The binder, an antibody Fv, covered a helical and heavily charged surface of a WXG100 family type VII secretion target from Streptomyces. Two stretches of the target chain formed this surface, mixing arginines and aspartates with glutamines, a histidine and an alanine.

Target sequence: MGATRPGETPEQARARAQRLRDHADKARNLAGSLGSTLDTGLSKASADGVWSGPYAERVTAALRDRRSSLDGMAHGLRATAQHWDREADLLDQEAGSQA

Starting design: VH: DVQLQESGPSLVKPSQTLSLTCSVTGDSIKSESWSWIRKFPGNRLEYMGYVDPEGDTYYNPSLKSRISITRDTSKNQYYLDLNSVTTEDTATYYCANQRGDYWGQGTLVTVSA VL: DIVLTQSPATLSVTPGNSVSLSCRASQSIEDGLHWYQQKSHESPRLLIKYADTLMSGIPSRFRGRGRGTRFRLSINSVETEDFGMYFCQQRFDWPLTFGGGTKLEIK

Computed backbone of the complex, before any changes:
């Protein structure tokens, strides 16, 4: 199935392609921000001799679980961004082939 | 038929600013994203950054605040400025569209005292 | 940054034989890998987009495969014009990064 829509001009298709690329860039920026959110806290919580005991171990484990969840979300955002970039490329290709 | 051509000096002294121009023919630069990529001696490639149709820029963090990419849509040209160069910036510099379909021929820039 | 590791660094082959080039990513990039060819004194040439999509004008003896962290570029019946450097590039996350390259040379 082609990426262009019925009644869409080549100019409209190229504009939509650029909006998809804009969203992809923003999604990758967000993914980067999510990945770094807990790094400082987790690094401090994991440092030897800084914090220990059963309670500290439970908090540190919970932080690692949260970071793992954020890593998964960041990956999903990057995959979505890549999908949008690919769709934008198809739009430009199809718009360029239409006289 | 899109064509890209790099131009600028082939020799730059350390601490100076490396400035290159990419001239684009065969299409308008307004509707696409345009990149600078460099290849070091030893065949290592680095994606330096790009400018999008809105004029927003995306730079490789390895270059930090040293890099600037700008464009002049009336001349159908875009530009690279790389500040405070060292000999480690010696490379062949390419302009290309962000998608990687069109590349210039490349221009070797040597940074030497 | 996502690191791409290409192997082997150099691959010697007699024309007519087939080869396979490897690219490994430090984390999953889905299908977000492009392959470029660069011959001596030329600019890079995009061969394959998104792991397996052959660019217009590229001979069908080139084939890309892979998803996740492991990718391969195959060339069936290598021809003399195929010698040169081959680079993989990931487009999954910014900054875009390249592999170190594989040199394909005549045996």
């Amino acid at each position: 199935m082609g990426a262009t829509r019925p009644g869409e001009t080549p100019e409209q298709a190229r504009a939509r392609a650029q909006r998809l690329r804009d969203h992809a860039d923003k999604a990758r920026n967000l993914a980067g921000s999510l990945g770094s959110t807990l790094d400082t806290g987790l690094s401090k919580a994991s440092a030897d001799g800084v914090w220990s005991g059963p309670y500290a171990e439970r908090v540190t484990a919970a932080l690692r679980d949260r970071r793992s969840s954020l890593d998964g979300m960041a990956h999903g955002l990057r995959a979505t961004a890549q999908h949008w970039d690919r769709e934008a490329d198809l739009l430009d290709q199809e718009a360029g082939s239409q006289a | 038929d899109v064509q890209l051509q790099e131009s600028g000096p082939s020799l730059v002294k350390p601490s100076q600013t490396l400035s290159l121009t990419c001239s684009v023919t065969g299409d308008s630069i307004k509707s696409e994203s345009w990149s600078w990529i460099r290849k070091f001696p030893g065949n290592r490639l680095e994606y330096m950054g790009y400018v999008d149709p809105e004029g927003d820029t995306y730079y490789n963090p390895s270059l930090k605040s040293r890099i600037s990419i700008t464009r002049d849509t009336s001349k159908n040209q875009y530009y690279l400025d790389l500040n405070s160069v060292t000999t480690e910036d010696t490379a062949t510099y390419y302009c290309a569209n962000q998608r990687g379909d069109y590349w210039g021929q490349g221009t070797l820039v040597t940074v030497s005292a | 940054d996502i690191v791409l590791t290409q192997s082997p660094a150099t691959l010697s082959v007699t024309p007519g034989n087939s080869v396979s080039l490897s690219c490994r990513a430090s984390q999953s990039i889905e299908d977000g890998l492009h392959w470029y060819q660069q011959k001596s004194h030329e600019s890079p040439r995009l061969l394959i987009k998104y792991a397996d999509t052959l660019m217009s004008g590229i001979p069908s003896r080139f084939r890309g495969r892979g998803r996740g962290t492991r990718f391969r570029l195959s060339i069936n019946s290598v021809e003399t014009e195929d010698f040169g450097m081959y680079f993989c590039q990931q487009r999954f996350d910014w900054p875009l990064t390249f592999g170190g390259g594989t040199k394909l040379e005549i045996k």

All structures and outcomes here were computed, and none rests on a binding measurement. Numbering is sequential along each chain and follows no antibody scheme. Binder residues are marked VH or VL, and unmarked residues belong to the target.

## Candidate 1

The first candidate combined VH Ser33Thr, VH Tyr58Lys and VL Tyr50Leu. In the starting design, VH Ser33 grazed Gln18, VH Tyr58 lay against Asp25, and VL Tyr50 rested on Arg86. Judged against that design, the mutations conferred greatly diminished predicted binding and were dropped. The variant could not be placed reliably on the target. Losing the tyrosine contacts may have mattered, but no mutation was tested alone.

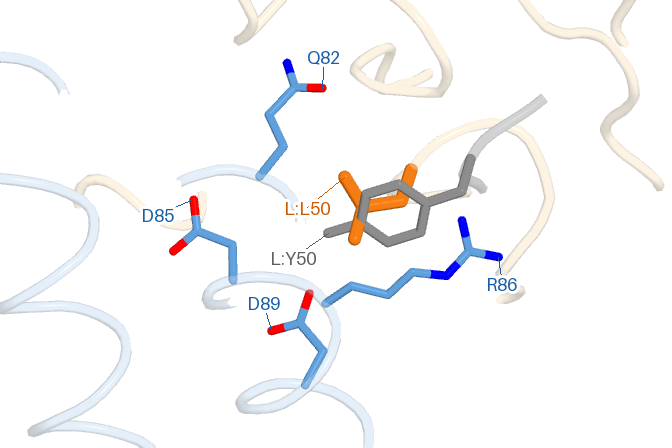
VL Tyr50Leu near Gln82, Asp85, Arg86 and Asp89, with the old side chain gray, the new one orange and target residues blue. Only one of the repeated predictions is pictured each time, with dashes for its possible hydrogen bonds; only those that persist from model to model count as bonds in the text.

## Candidate 2

VL Ile29Pro changed a CDR-L1 residue whose backbone hydrogen-bonded to Gln82. The variant was predicted to bind worse and was set aside. No dependable pose emerged, although proline's restricted backbone could have distorted the loop.

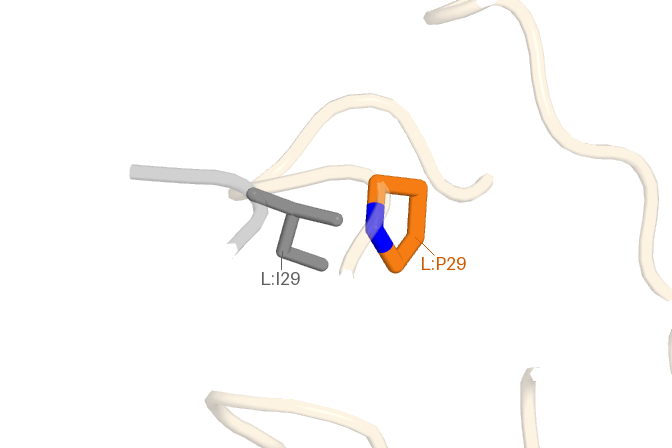
VL Ile29Pro, with no target residue close enough to draw.

## Candidate 3

VL Gly32Thr added a side chain where CDR-L1 just brushed Gln82. It was expected to weaken the complex severely and was not kept. The binding geometry was uncertain. Threonine may have crowded the site or disfavored a backbone shape open to glycine.

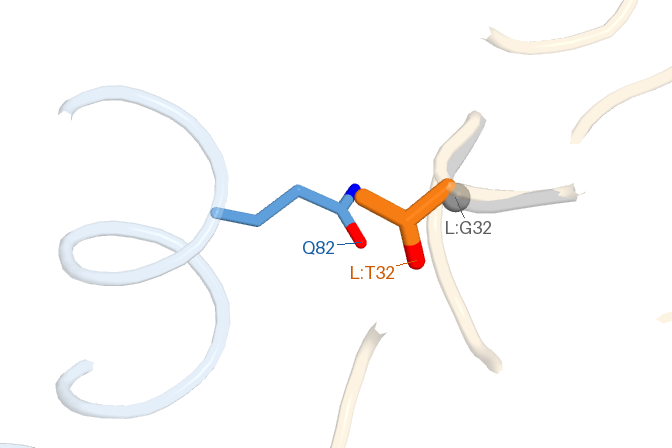
VL Gly32Thr beside Gln82, with the variant laid onto the earlier design's pose.

## Candidate 4

VH Gln98Arg replaced a CDR-H3 residue that had no lasting target contact. Compared with the starting design, it conferred improved predicted binding, and the variant became the working design. The arginine formed salt bridges with Asp25 and Asp85 and lay against Arg21. Linking both stretches of the target probably outweighed repulsion from Arg21 and Arg28. Hydrogen bonds also appeared between VH Ser31 and Arg14, VL Lys49 and Gln93, and the VL Arg91 backbone and Arg28.

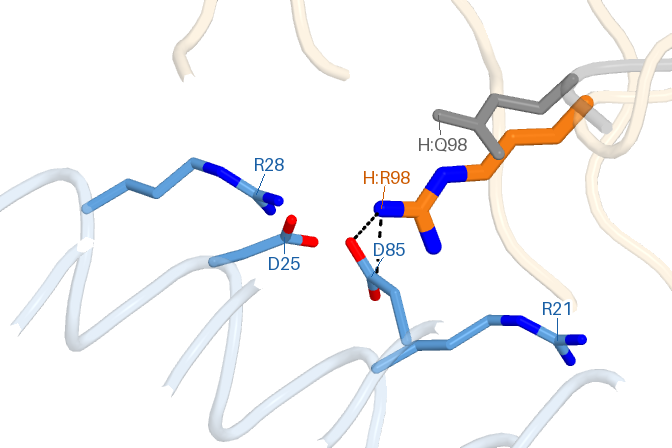
VH Gln98Arg among Arg21, Asp25, Arg28 and Asp85.

## Candidate 5

VH Asp52Leu, VH Arg98Val and VL Phe92Val came together. The aspartate sat near the like-charged Asp22, and the arginine bridged Asp25 and Asp85. The phenylalanine, in CDR-L3, covered His75, Arg78, Ala79 and Gln82. The variant bound far worse in the prediction and was discarded. It yielded no trustworthy pose. Valine could presumably replace neither the salt bridges nor the broad aromatic contact, but the individual costs remained unknown.

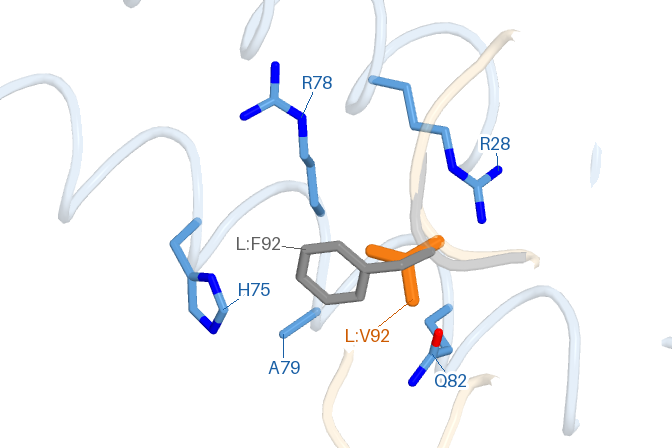
VL Phe92Val laid onto the earlier design's pose, with Arg28, His75, Arg78, Ala79 and Gln82.

## Candidate 6

VH Glu54Lys reversed the charge of a CDR-H2 residue with no consistent target partner. It was expected to strengthen the complex and joined the working design. The lysine made a salt bridge with Asp22, which likely more than offset its proximity to Lys26. Meanwhile, VH Ser31 traded its hydrogen bond to Arg14 for a backbone bond to Gln18.

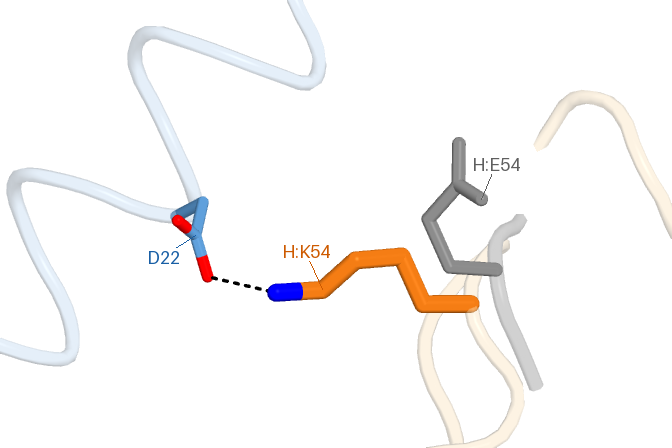
VH Glu54Lys beside Asp22.

## Candidate 7

This candidate carried VH Asp101Asn in CDR-H3, VL Met55Glu in CDR-L2 and VL Trp94Leu in CDR-L3. The first two positions lacked steady contacts, and the tryptophan only skimmed Arg28. Judged against the working design, the set conferred improved computed binding, and all three were carried forward.

The leucine settled against Arg28, while the other two still had no regular partner. VL Thr53 gained a hydrogen bond to Arg86, the VH Ser31 backbone switched from Gln18 to Arg14, and VH Tyr58 left Asp25. Leucine may have fitted the aliphatic part of Arg28 better, but the gain could not be assigned to one mutation.

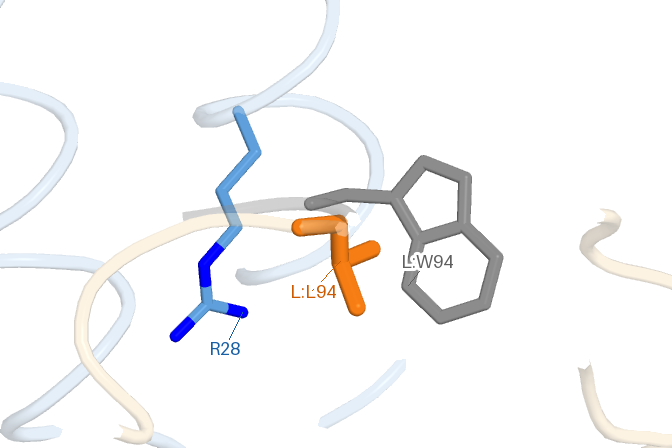
VL Trp94Leu beside Arg28.

## Candidate 8

VL Asp93Ser replaced a CDR-L3 residue that lay against Arg78 and formed a salt bridge with it. The variant was modelled to bind worse, so the aspartate stayed. Serine still touched Arg78 and hydrogen-bonded to it, suggesting that the charge itself mattered. VH Ser31 and VH Glu32 also lost their bonds to Arg14.

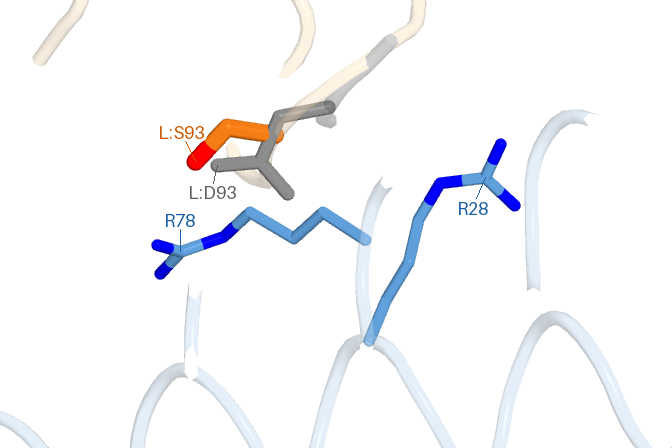
VL Asp93Ser with Arg28 and Arg78.

## Candidate 9

VH Glu32Arg, VL Glu30Arg and VL Arg91Gln were combined. VH Glu32 had a salt bridge with Arg14, VL Glu30 hydrogen-bonded to His75 and touched Ala79, and the VL Arg91 backbone bonded to Arg28. The set was expected to weaken the complex greatly and was dropped.

VH Arg32 merely grazed Gln18, and VL Arg30 kept only the Ala79 contact. VL Gln91 retained the backbone bond and added a hydrogen bond to Asp85. Although contacts formed elsewhere, VH Asp27 and VH Ser31 also let go of Arg14. The two charge reversals were plausible causes, but neither was isolated.

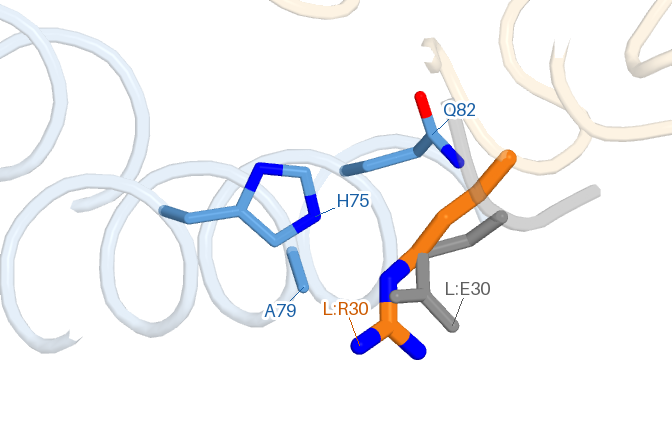
VL Glu30Arg with His75, Ala79 and Gln82.

## Candidate 10

The mutations were VH Pro53Ser, VL Glu30Ser and VL Phe92Trp. The proline rested on Gln18, the glutamate engaged His75 and Ala79, and the phenylalanine covered His75, Arg78 and Ala79. Relative to the working design, they conferred diminished predicted binding and were not adopted.

VH Ser53 stayed on Gln18 and hydrogen-bonded to Asp22, VL Ser30 bonded to Gln82, and VL Trp92 preserved the aromatic packing. Lost bonds to His75 and, elsewhere, Arg14 may have outweighed the additions, though the contacts did not single out a cause.

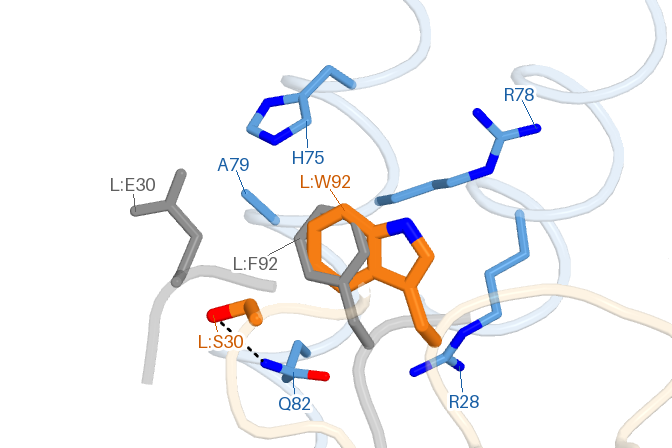
VL Phe92Trp and VL Glu30Ser with Arg28, His75, Arg78, Ala79 and Gln82.

## Candidate 11

VH Asp56Glu lengthened a CDR-H2 side chain that made no persistent target contact. The variant was predicted to bind about as well, and the working design stood. Glutamate found no partner either, which probably explained the result, although VL Thr53 lost its hydrogen bond to Arg86.

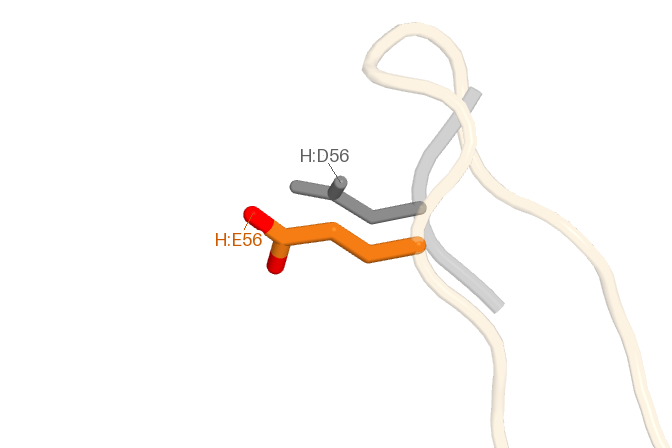
VH Asp56Glu, with no target residue near enough to show.

## Candidate 12

VH Arg99Asn altered a CDR-H3 residue lying against Asp89 and Asp92, close to the like charges of Arg14 and Arg21. It was expected to weaken the complex, so the arginine was retained. Asparagine scarcely reached Arg21 and Asp89, and VH Ser31 lost its backbone bond to Arg14. A long, positive side chain apparently suited the acidic patch despite the neighboring arginines.

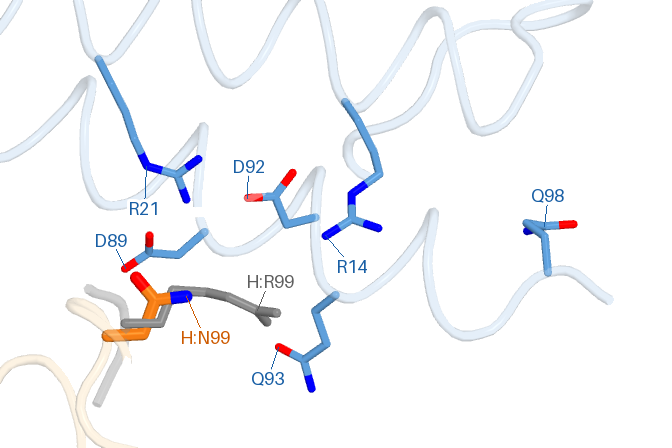
VH Arg99Asn with target residues including Arg14, Arg21, Asp89 and Asp92.

## Candidate 13

VH Asp52Asn removed a negative charge in CDR-H2 near Asp22 and Asp25. Judged against the working design, it conferred essentially no change in predicted binding and was not kept. Asparagine touched both aspartates only lightly, so any relief of repulsion seemed to count for little.

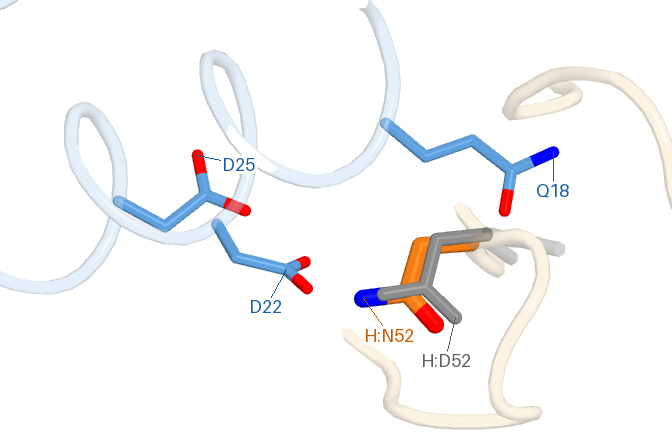
VH Asp52Asn with Gln18, Asp22 and Asp25.

## Candidate 14

VH Ile29Val shortened a CDR-H1 residue without a stable target contact. The variant bound about as well in the model, and isoleucine stayed. Valine likewise made no lasting contact, consistent with a conservative change outside the interface.

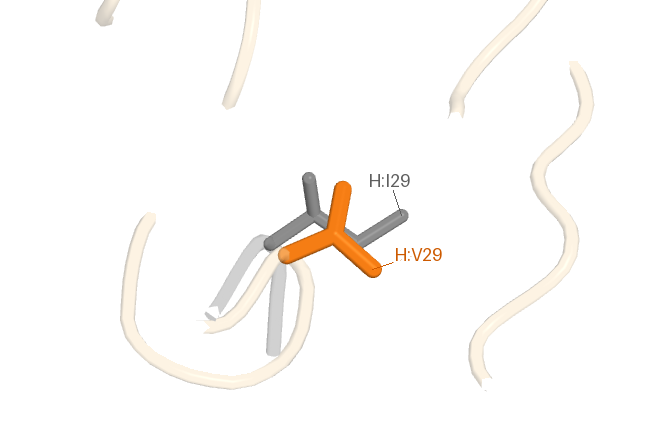
VH Ile29Val, with no target residue within drawing range.

## Candidate 15

VH Ser31Arg changed the CDR-H1 residue whose backbone hydrogen-bonded to Arg14. It was expected to leave the complex about as strong and was not carried forward. A salt bridge with Glu11 replaced the Arg14 bond, and the two effects may have cancelled.

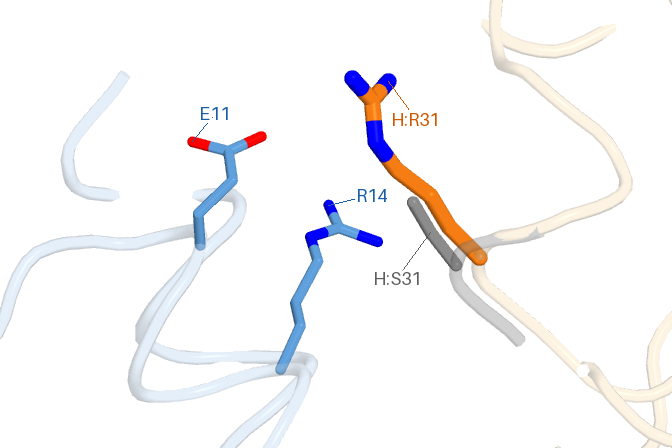
VH Ser31Arg with Glu11 and Arg14.

## Candidate 16

VL Phe92Tyr added a hydroxyl to the ring covering His75, Arg78 and Ala79, at a position whose backbone bonded to Arg28 and Gln82. Against the working design, it conferred sharply diminished predicted binding and was rejected.

Tyrosine hydrogen-bonded to the side chain and backbone of His75 and lay against Arg78 and Gln82. It lost the packing with His75 and Ala79 and the backbone bond to Gln82. Accommodating the hydroxyl may have shifted the ring off its seat. Size alone seemed a less likely cause, since tryptophan had kept that packing in candidate 10.

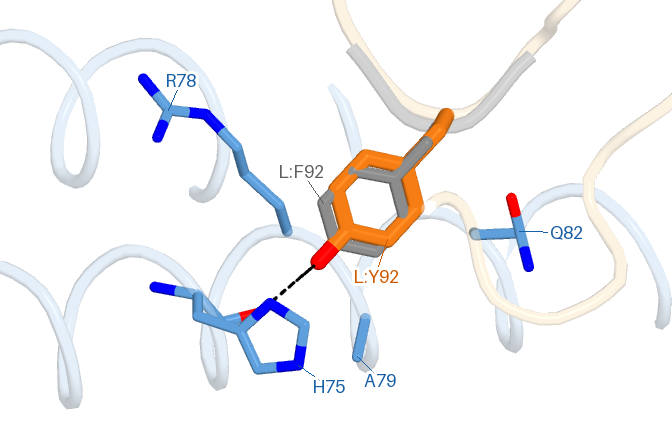
VL Phe92Tyr with His75, Arg78, Ala79 and Gln82.

## The final design and what the predictions favored

The best design overall was candidate 7, carrying VH Glu54Lys, VH Gln98Arg, VH Asp101Asn, VL Met55Glu and VL Trp94Leu. It was predicted to bind far better than the start, with moderate confidence in the modelled interface.

Final design: VH: DVQLQESGPSLVKPSQTLSLTCSVTGDSIKSESWSWIRKFPGNRLEYMGYVDPKGDTYYNPSLKSRISITRDTSKNQYYLDLNSVTTEDTATYYCANRRGNYWGQGTLVTVSA VL: DIVLTQSPATLSVTPGNSVSLSCRASQSIEDGLHWYQQKSHESPRLLIKYADTLESGIPSRFRGRGRGTRFRLSINSVETEDFGMYFCQQRFDLPLTFGGGTKLEIK

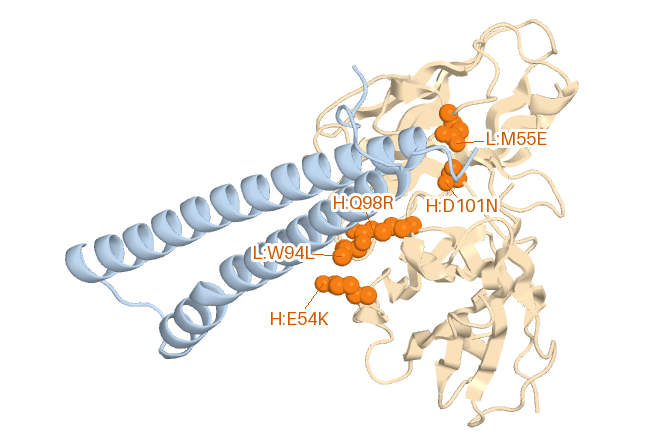
The whole final complex, with the target pale blue, the binder pale orange and side chains that differ from the start as orange spheres.

The predictions favored charges matched to each local patch of the target. Long, positive side chains suited its aspartates: VH Arg98 at Asp25 and Asp85, VH Lys54 at Asp22, and VH Arg99 at Asp89 and Asp92. Acidic side chains suited its arginines, most clearly VL Asp93 at Arg78. VH Asp27 and VH Glu32 at Arg14, and VL Asp31 at Arg86, followed that pattern but were not tested individually.

Among uncharged residues, the predictions favored phenylalanine at VL 92, over His75, Arg78 and Ala79, and glycine at VL 32. VL Tyr50 on Arg86 and VL Leu94 on Arg28 added packing, with support only from combined mutations. The substitutions tried singly at VH 29, 31, 52 and 56 made little difference.

The changes to avoid, according to the predictions, were proline at VL 29, added bulk at VL 32, a ring hydroxyl at VL 92, and removal of charges already paired with the target. New hydrogen bonds did not reliably make up for a lost salt bridge or displaced aromatic packing.